The target is a reverse transcriptase zinc-binding domain-containing protein from Eubrachyura, the true crabs. Its sequence, which may represent a single domain, is: MTTDLTDSLTNLQTTCNRHWDTELTDALQYTSLGRIRHDTRHHWWTHSPSRALDTAVTRLRIGHTRLNAHLHKLGMTDDPHCPWCPTYLDTPEHLLLQCPRHHSHRTALLQSLYPLLLRRPTLADLLGGSPDPGLAFKILKHTRTFLQKSGQLHRI

A three-helix minibinder of 65 residues starts from this sequence: SMEEYREIARILIDYLRKQAKRNPFIKPDLEYWIKLFEEYKDKDEEALEFIVSQLFPIVEVVMNQ

Folding the sequences together gives this model.
Amino acid sequence: MTTDLTDSLTNLQTTCNRHWDTELTDALQYTSLGRIRHDTRHHWWTHSPSRALDTAVTRLRIGHTRLNAHLHKLGMTDDPHCPWCPTYLDTPEHLLLQCPRHHSHRTALLQSLYPLLLRRPTLADLLGGSPDPGLAFKILKHTRTFLQKSGQLHRI
Amino acid sequence: SMEEYREIARILIDYLRKQAKRNPFIKPDLEYWIKLFEEYKDKDEEALEFIVSQLFPIVEVVMNQ
């Protein structure tokens, strides 16, 4: 508990150091989030070992990533291509659905998703495009596993 | 409770709508989650909890850009 609270406070401090908006903090202070400061129980979003993975999925969905296609759009690299596939743009679609470097992990992802979708998944499916929250949750678990096992979290 | 999740969701959505004016790249993702929130806010606490859990990563993206 103390260790988990310290980790949660460290995450909040990091966010505050990077510009935590006072408006949001003030708006949340009397919600269950504000009461977490007074309640020692773990909160699911600050405690989840998948929080960094959830942020990565969100970055992929939005297209605001550290992949070379996006960095090139921002003027931060001269080369928008996949580091391993020099004729292909380094995009979320390439990473999740195309790049052969991740073939074994993609095969496992697609096998896990087939019983849920009964068809090949689209990029939207992988990133939470289901109108059913239960299905979206299950799919996102598998997408997060792909991101974790492929070792690509640092590039997102 | 459902009402606590609704309150947190509304606060996050209001904040993110303001942020979307300055950061339009988040708008399609935000609109998707708002649609799901409106559909499930009175139906399913687990769905609502999941939806709230997905709004926070958008805040992280905005704050860490």
């Amino acid at each position: 508990m103390t260790t988990d609270l310290t980790d949660s406070l460290t995450n909040l401090q990091t966010t505050c150091n990077r510009h935590w908006d006072t408006e949001l903090t003030d708006a949340l202070q009397y919600t269950s989030l504000g009461r977490i400061r007074h309640d020692t129980r773990h909160h699911w979003w600050t405690h989840s070992p998948s929080r960094a993975l959830d942020t990565a999925v969100t970055r992929l969905r939005i297209g605001h990533t550290r992949l070379n296609a996006h960095l090139h759009k921002l003027g931060m690299t001269d080369d928008p291509h996949c580091p391993w596939c020099p004729t292909y743009l380094d995009t979320p679609e390439h990473l999740l659905l195309q790049c052969p470097r991740h073939h074994s992990h993609r095969t496992a992802l697609l096998q896990s998703l087939y019983p849920l979708l009964l068809r090949r998944p689209t990029l939207a499916d992988l990133l939470g495009g289901s109108p059913d929250p239960g299905l979206a949750f299950k799919i996102l678990k598998h997408t997060r596993t792909f991101l974790q096992k492929s070792g690509q979290l640092h590039r997102i | 409770s459902m009402e606590e999740y609704r309150e947190i969701a509304r606060i996050l959505i209001d904040y993110l709508r303001k942020q979307a004016k300055r950061n339009p790249f988040i708008k399609p993702d935000l609109e998707y989650w708002i649609k799901l929130f409106e559909e499930y806010k009175d139906k399913d606490e687990e769905a609502l909890e999941f939806i709230v859990s997905q709004l926070f990563p958008i805040v992280e993206v905005v704050m860490n850009q």

The site is largely helical, with adjoining loops. The binder's first helix lies along target residues 21–35, its second meets target R61, I62 and the loop from G128 to P131, and its third reaches target R51 to T58 and P133 to L140. All structures and binding effects here are predicted by computation, not measured. Each trial mutates the best binder so far, called the reference, and is compared with it.

Trial 1 combines Q19R in the first helix with I58Q in the third. The original residues only graze target D21 and T58, respectively. The variant ranks far worse and has no reliable pose. Such light contacts do not explain this, although a polar residue replacing I58 might disturb the binder's own core.

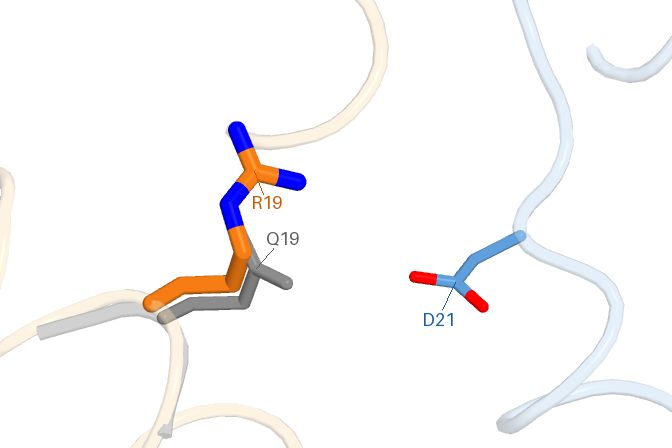
Q19R beside target D21, overlaid on the earlier pose, with the old side chain gray, the new one orange and target residues blue. Only one of the repeated predictions is pictured each time, with dashes for its possible hydrogen bonds; the discussion ignores those that don't recur across predictions.

Trial 2 makes F56Y in the third helix, adding a hydroxyl to a ring that rests on target L33. It ranks better and becomes the reference. Y56 keeps that contact and also meets target W20, W45 and T46, while binder Y5 and V52 gain target H43 and W45. A ring with a polar tip probably suits this partly polar surface.

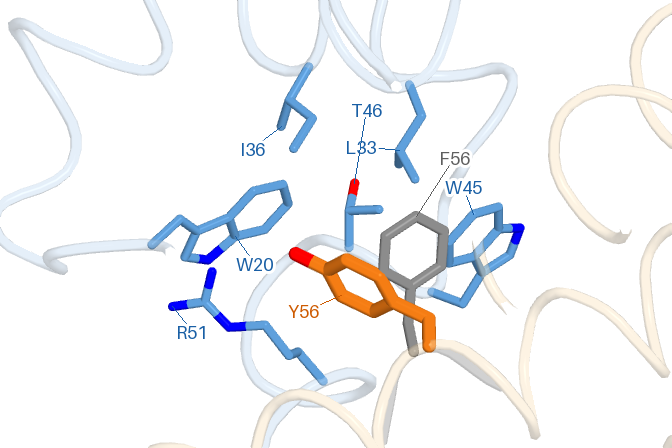
F56Y among target W20, L33, W45 and T46.

In trial 3, E49L replaces a third-helix glutamate that hydrogen-bonds to target W44. The result ranks far worse. L49 finds no lasting partner, and the contacts just gained by binder Y5 and V52 disappear. Leucine cannot accept a hydrogen bond, which may loosen this whole patch.

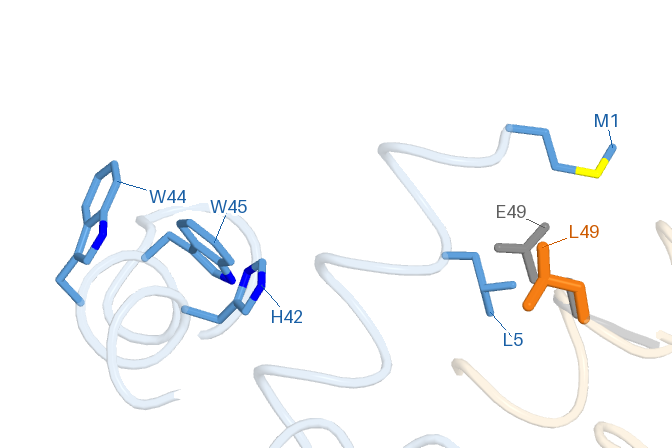
E49L near target H42, W44 and W45.

Trial 4 pairs A47S and V61N, at third-helix positions lying against target P133 and T58, respectively. This pair ranks far worse, with no dependable pose. Both mutations make a nonpolar contact polar, and either could be responsible.

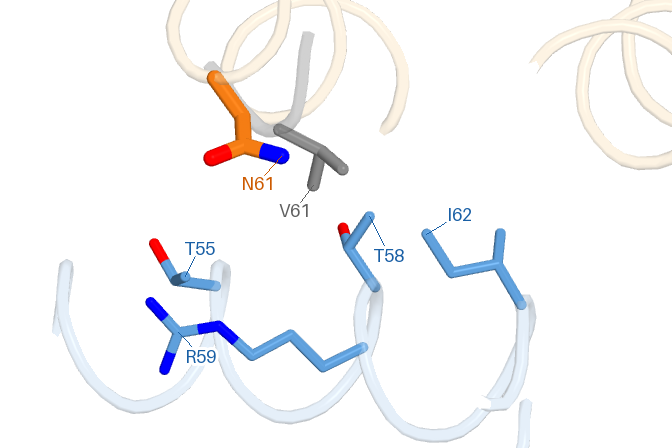
V61N near target T55, T58, R59 and I62.

Trial 5 combines D29E with the reversion Y56F. D29, in the second helix, forms a salt bridge with target R61 and touches I62, while Y56 meets target W20, L33, W45 and T46. The design ranks worse. E29 preserves the aspartate's contacts, whereas F56 loses target L33 and T46 and picks up L9. Given trial 2, the missing hydroxyl is the likelier cause.

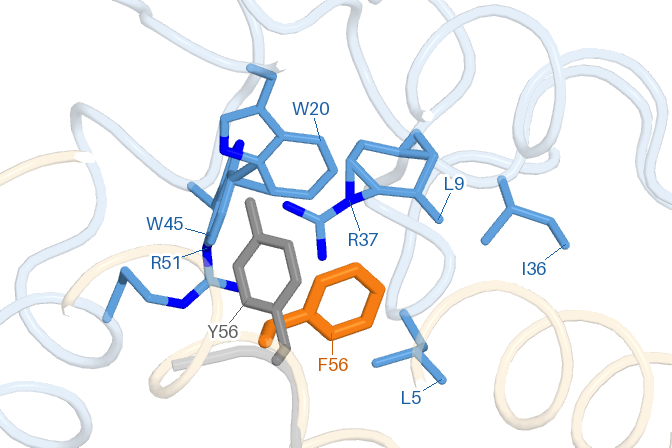
Y56F near target L9, W20 and W45.

Trial 6 makes V52I, Y56F and M63Q, all in the third helix. V52 and Y56 share target W45, and M63 lies against target W20 and D21. Together they rank far worse. I52 retains target W45, F56 loses T46, and Q63 keeps only W20. The reversion probably contributes, but the three effects cannot be separated.

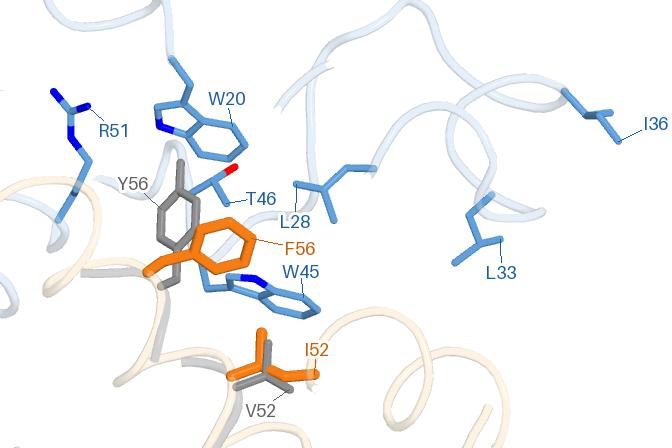
Y56F and V52I near target W20, L28 and W45.

Trial 7 tests Y5R, at a first-helix ring set against target H43. Arginine ranks far worse. It makes no persistent contact, and binder I8 and Y56 lose target L33 and T46, respectively. A flexible, charged chain seems a poor substitute for a flat ring against histidine.

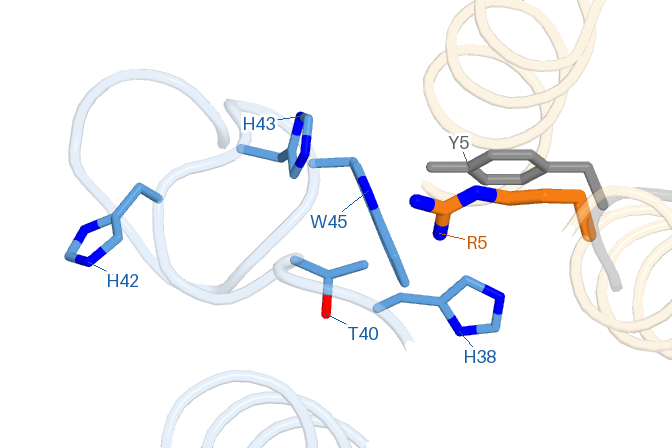
Y5R near target T40, H42 and H43.

Trial 8 introduces Y32W in the second helix and N64Q near the binder's C-terminus. Y32 hydrogen-bonds to the target backbone from G128 to S130, and the backbone of N64 bonds to target R59. The variant ranks better, and both mutations are carried forward. W32 gives up those hydrogen bonds and lies across target G129, S130 and P131, while Q64 still bonds to R59. The broad indole may suit this glycine- and proline-containing loop, though neither mutation is tested alone.

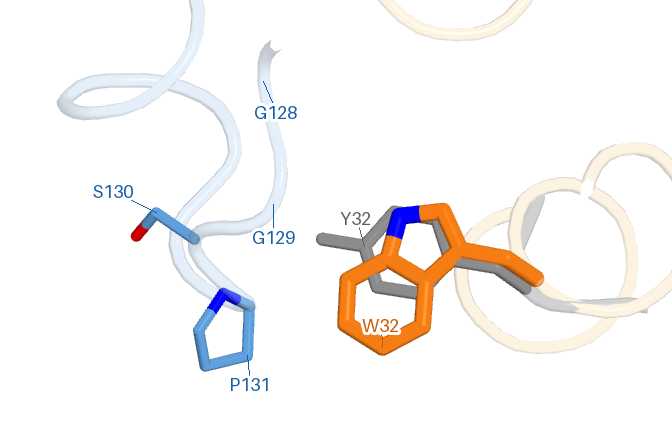
Y32W against target G128, G129, S130 and P131.

In trial 9, S53E alters a small third-helix residue tucked against target W44 and W45. It ranks far worse, and no trustworthy pose emerges. There is probably too little room beside the tryptophans for a longer, charged side chain.

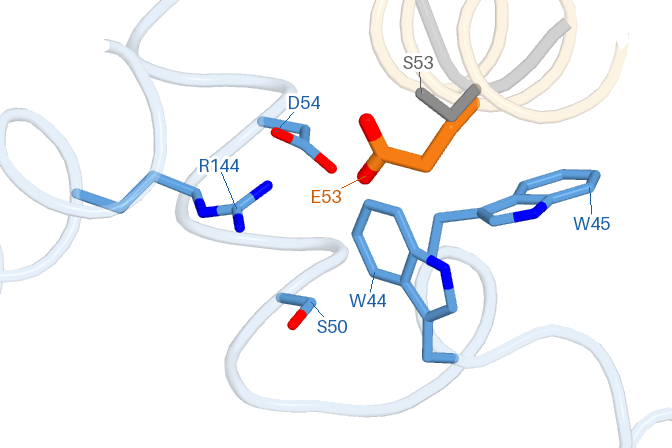
S53E near target W44, W45 and D54, overlaid on the earlier pose.

Trial 10 joins E7P, where the first helix touches target T31, with Y56D, whose ring now meets target L33, W45, T46 and R51. The combination ranks far worse and cannot be placed with confidence. Proline may disrupt the helix, and aspartate removes a broad packing surface, so either might suffice.

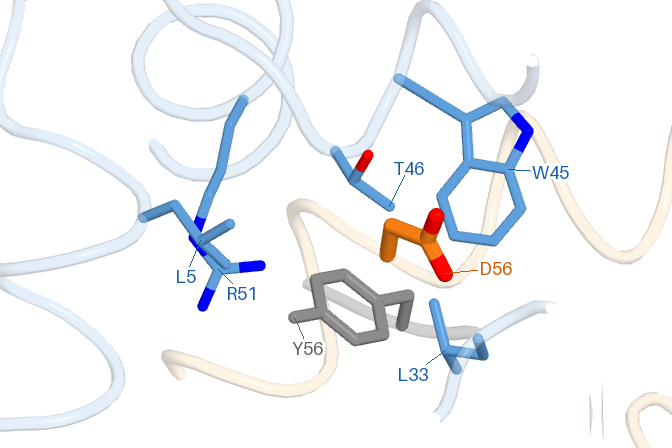
Y56D near target L33, W45, T46 and R51, overlaid on the earlier pose.

Trial 11 makes D29Y, replacing the aspartate that pairs with target R61 and touches I62. Tyrosine here ranks far worse, leaving the pose uncertain. Unlike the glutamate tried earlier, it removes the negative charge and adds considerable bulk, and both may matter.

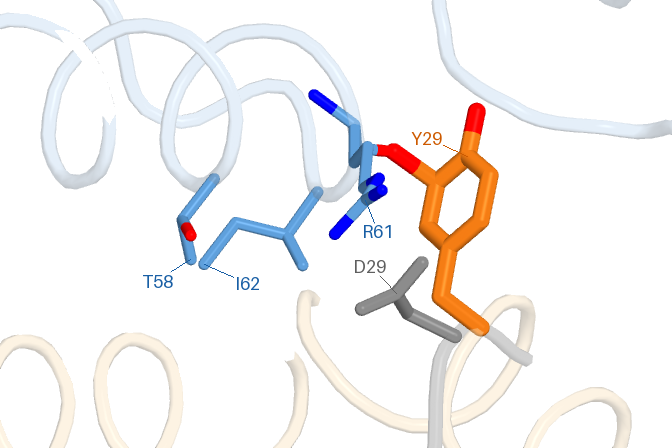
D29Y beside target T58, R61 and I62.

Trial 12 couples D44S, in a binder loop without steady target contact, to E60D, which shortens the third-helix partner of target R51. The pair ranks far worse. Yet D60 keeps the salt bridge and adds a hydrogen bond to target T55, and S44 remains unengaged. Binder Y5 loses target H43, but the contacts offer little explanation otherwise.

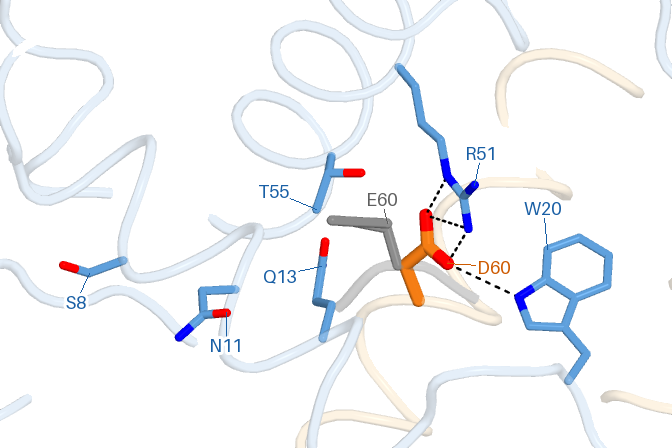
E60D near target R51 and T55.

Trial 13 tests Y56M alone, replacing the ring that meets target L33, W45, T46 and R51. Methionine ranks worse. It touches only target L12, and binder Y5 and I8 lose target H43 and L33. Hydrophobicity alone appears insufficient to hold this position in place.

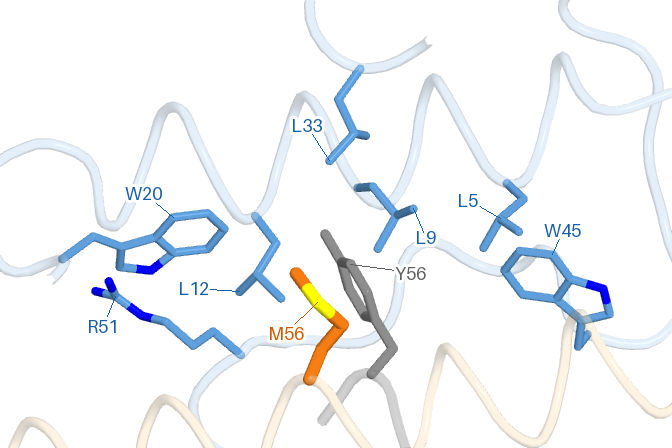
Y56M near target L12, L33, W45 and R51.

Trial 14 brings together I11T, P57A and E60D. In the first helix, I11 rests on target A27 and L28; in the third, P57 touches target D54 and T55, and E60 pairs with R51. This design ranks better and takes over as the reference. The pose shifts: T11 and binder L12 now meet target I36, A57 retains target D54, and D60 bridges to both target R37 and R51. Removing proline may regularize the third helix, and aspartate may fit between the arginines. No mutation can be credited alone, particularly as E60D also appeared in trial 12.

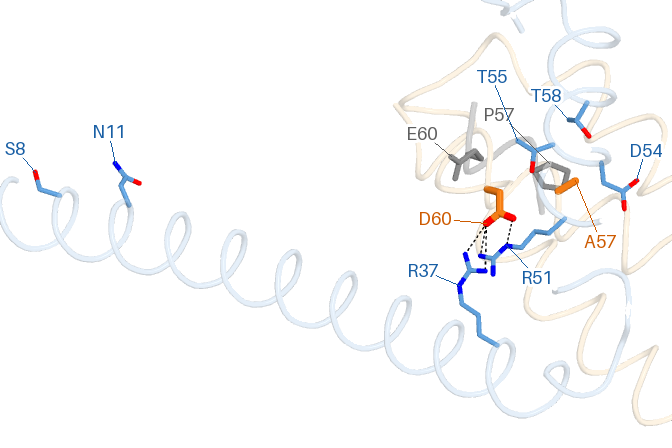
E60D and P57A near target R37, R51, D54 and T55.

Trial 15 makes M63L, at the end of the third helix, where methionine now lies against target Y30. The ranking is essentially unchanged, and the reference stays. L63 only brushes target R37, suggesting that the contact with Y30 contributes little.

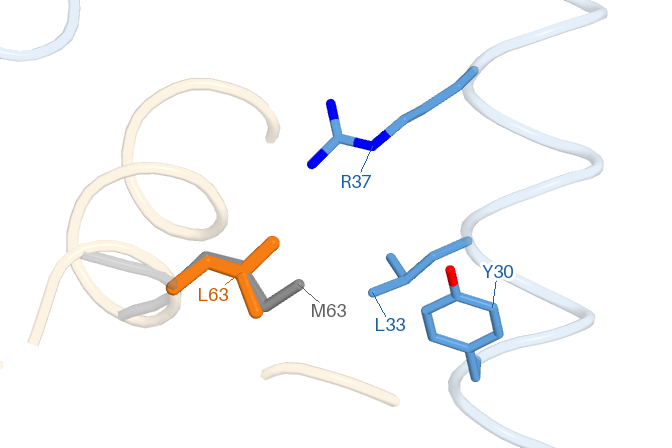
M63L near target Y30, L33 and R37.

Trial 16 combines T11S, against target I36, with L36F, where the second helix meets target P131. The variant ranks worse. S11 retains its partner, and F36 extends to target P133, which binder F50 no longer touches. The new ring may displace F50, although the methyl group lost at position 11 could also matter.

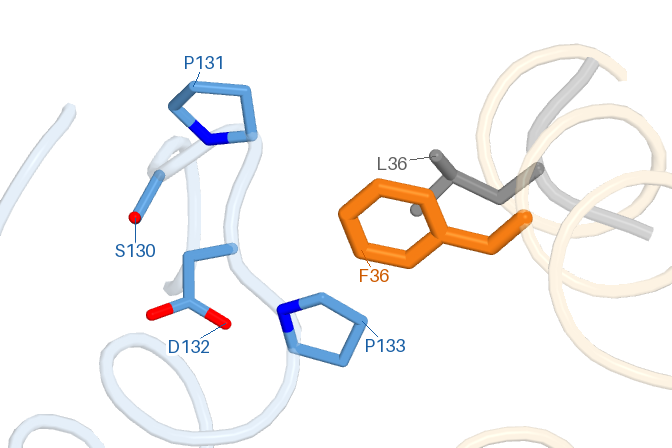
L36F beside target S130, P131, D132 and P133.

Trial 17 makes I26L, L36F and D60Q. In the second helix, I26 and L36 contact target I62 and P131, respectively, while D60 pairs with target R37 and R51. The set ranks far worse, and the pose moves. L26 adds target H64, F36 slides to target G129 and S130, and binder F25 loses target I62 and H64. Neutral Q60 hardly reaches the arginines, making the lost salt bridges a plausible, though unisolated, cause.

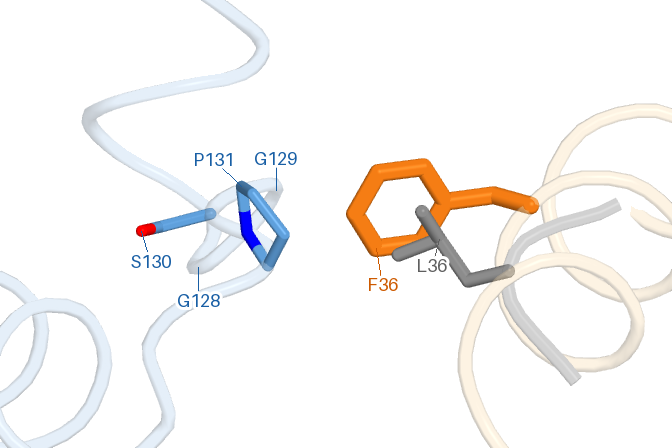
L36F near target G128 to P131, with the old binder overlaid on the new pose.

The best design is that of trial 14, carrying I11T, Y32W, F56Y, P57A, E60D and N64Q. It ranks far better than the start and has a confidently predicted interface. Its sequence is: SMEEYREIARTLIDYLRKQAKRNPFIKPDLEWWIKLFEEYKDKDEEALEFIVSQLYAIVDVVMQQ

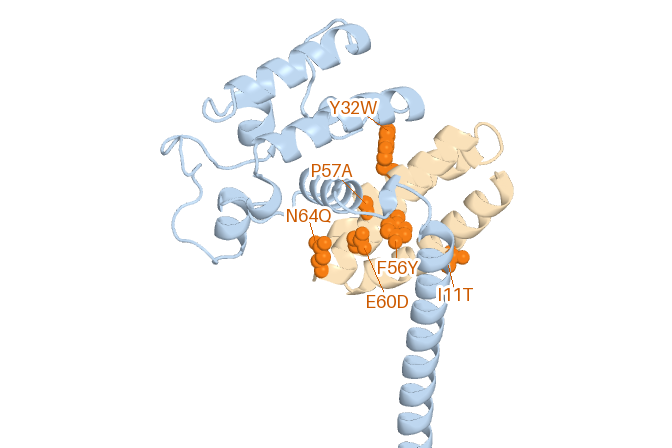
The final complex, with the target pale blue, the binder pale orange and the side chains that differ from the start as orange spheres.

The predictions favor a binder that pairs acidic residues with this target's arginines and sets rings against its less charged surfaces. Binder D29 meets target R61, and D60 meets target R37 and R51. Single mutations give the clearest support to D29 and to four positions around target H43 and W45: tyrosine at 56, an aromatic ring at 5, a hydrogen-bond acceptor such as glutamate at 49, and a small residue at 53.

The modelled interface also relies on hydrophobic packing, with binder I8 and L12 against target I36, F25 and I26 against target I62, and W32, L36 and F50 along the target surface from G129 to L140. Tryptophan at 32, threonine at 11, alanine at 57 and aspartate at 60 are favored only as parts of combinations, while position 63 tolerates either methionine or leucine.

The predictions argue against losing the rings at binder positions 5 and 56, replacing the acids at 29 and 49 with bulky uncharged residues, or putting glutamate at 53. Less certainly, they discourage phenylalanine at 36, a neutral residue at 60, proline within the first helix, and polar substitutions at 47, 58 and 61.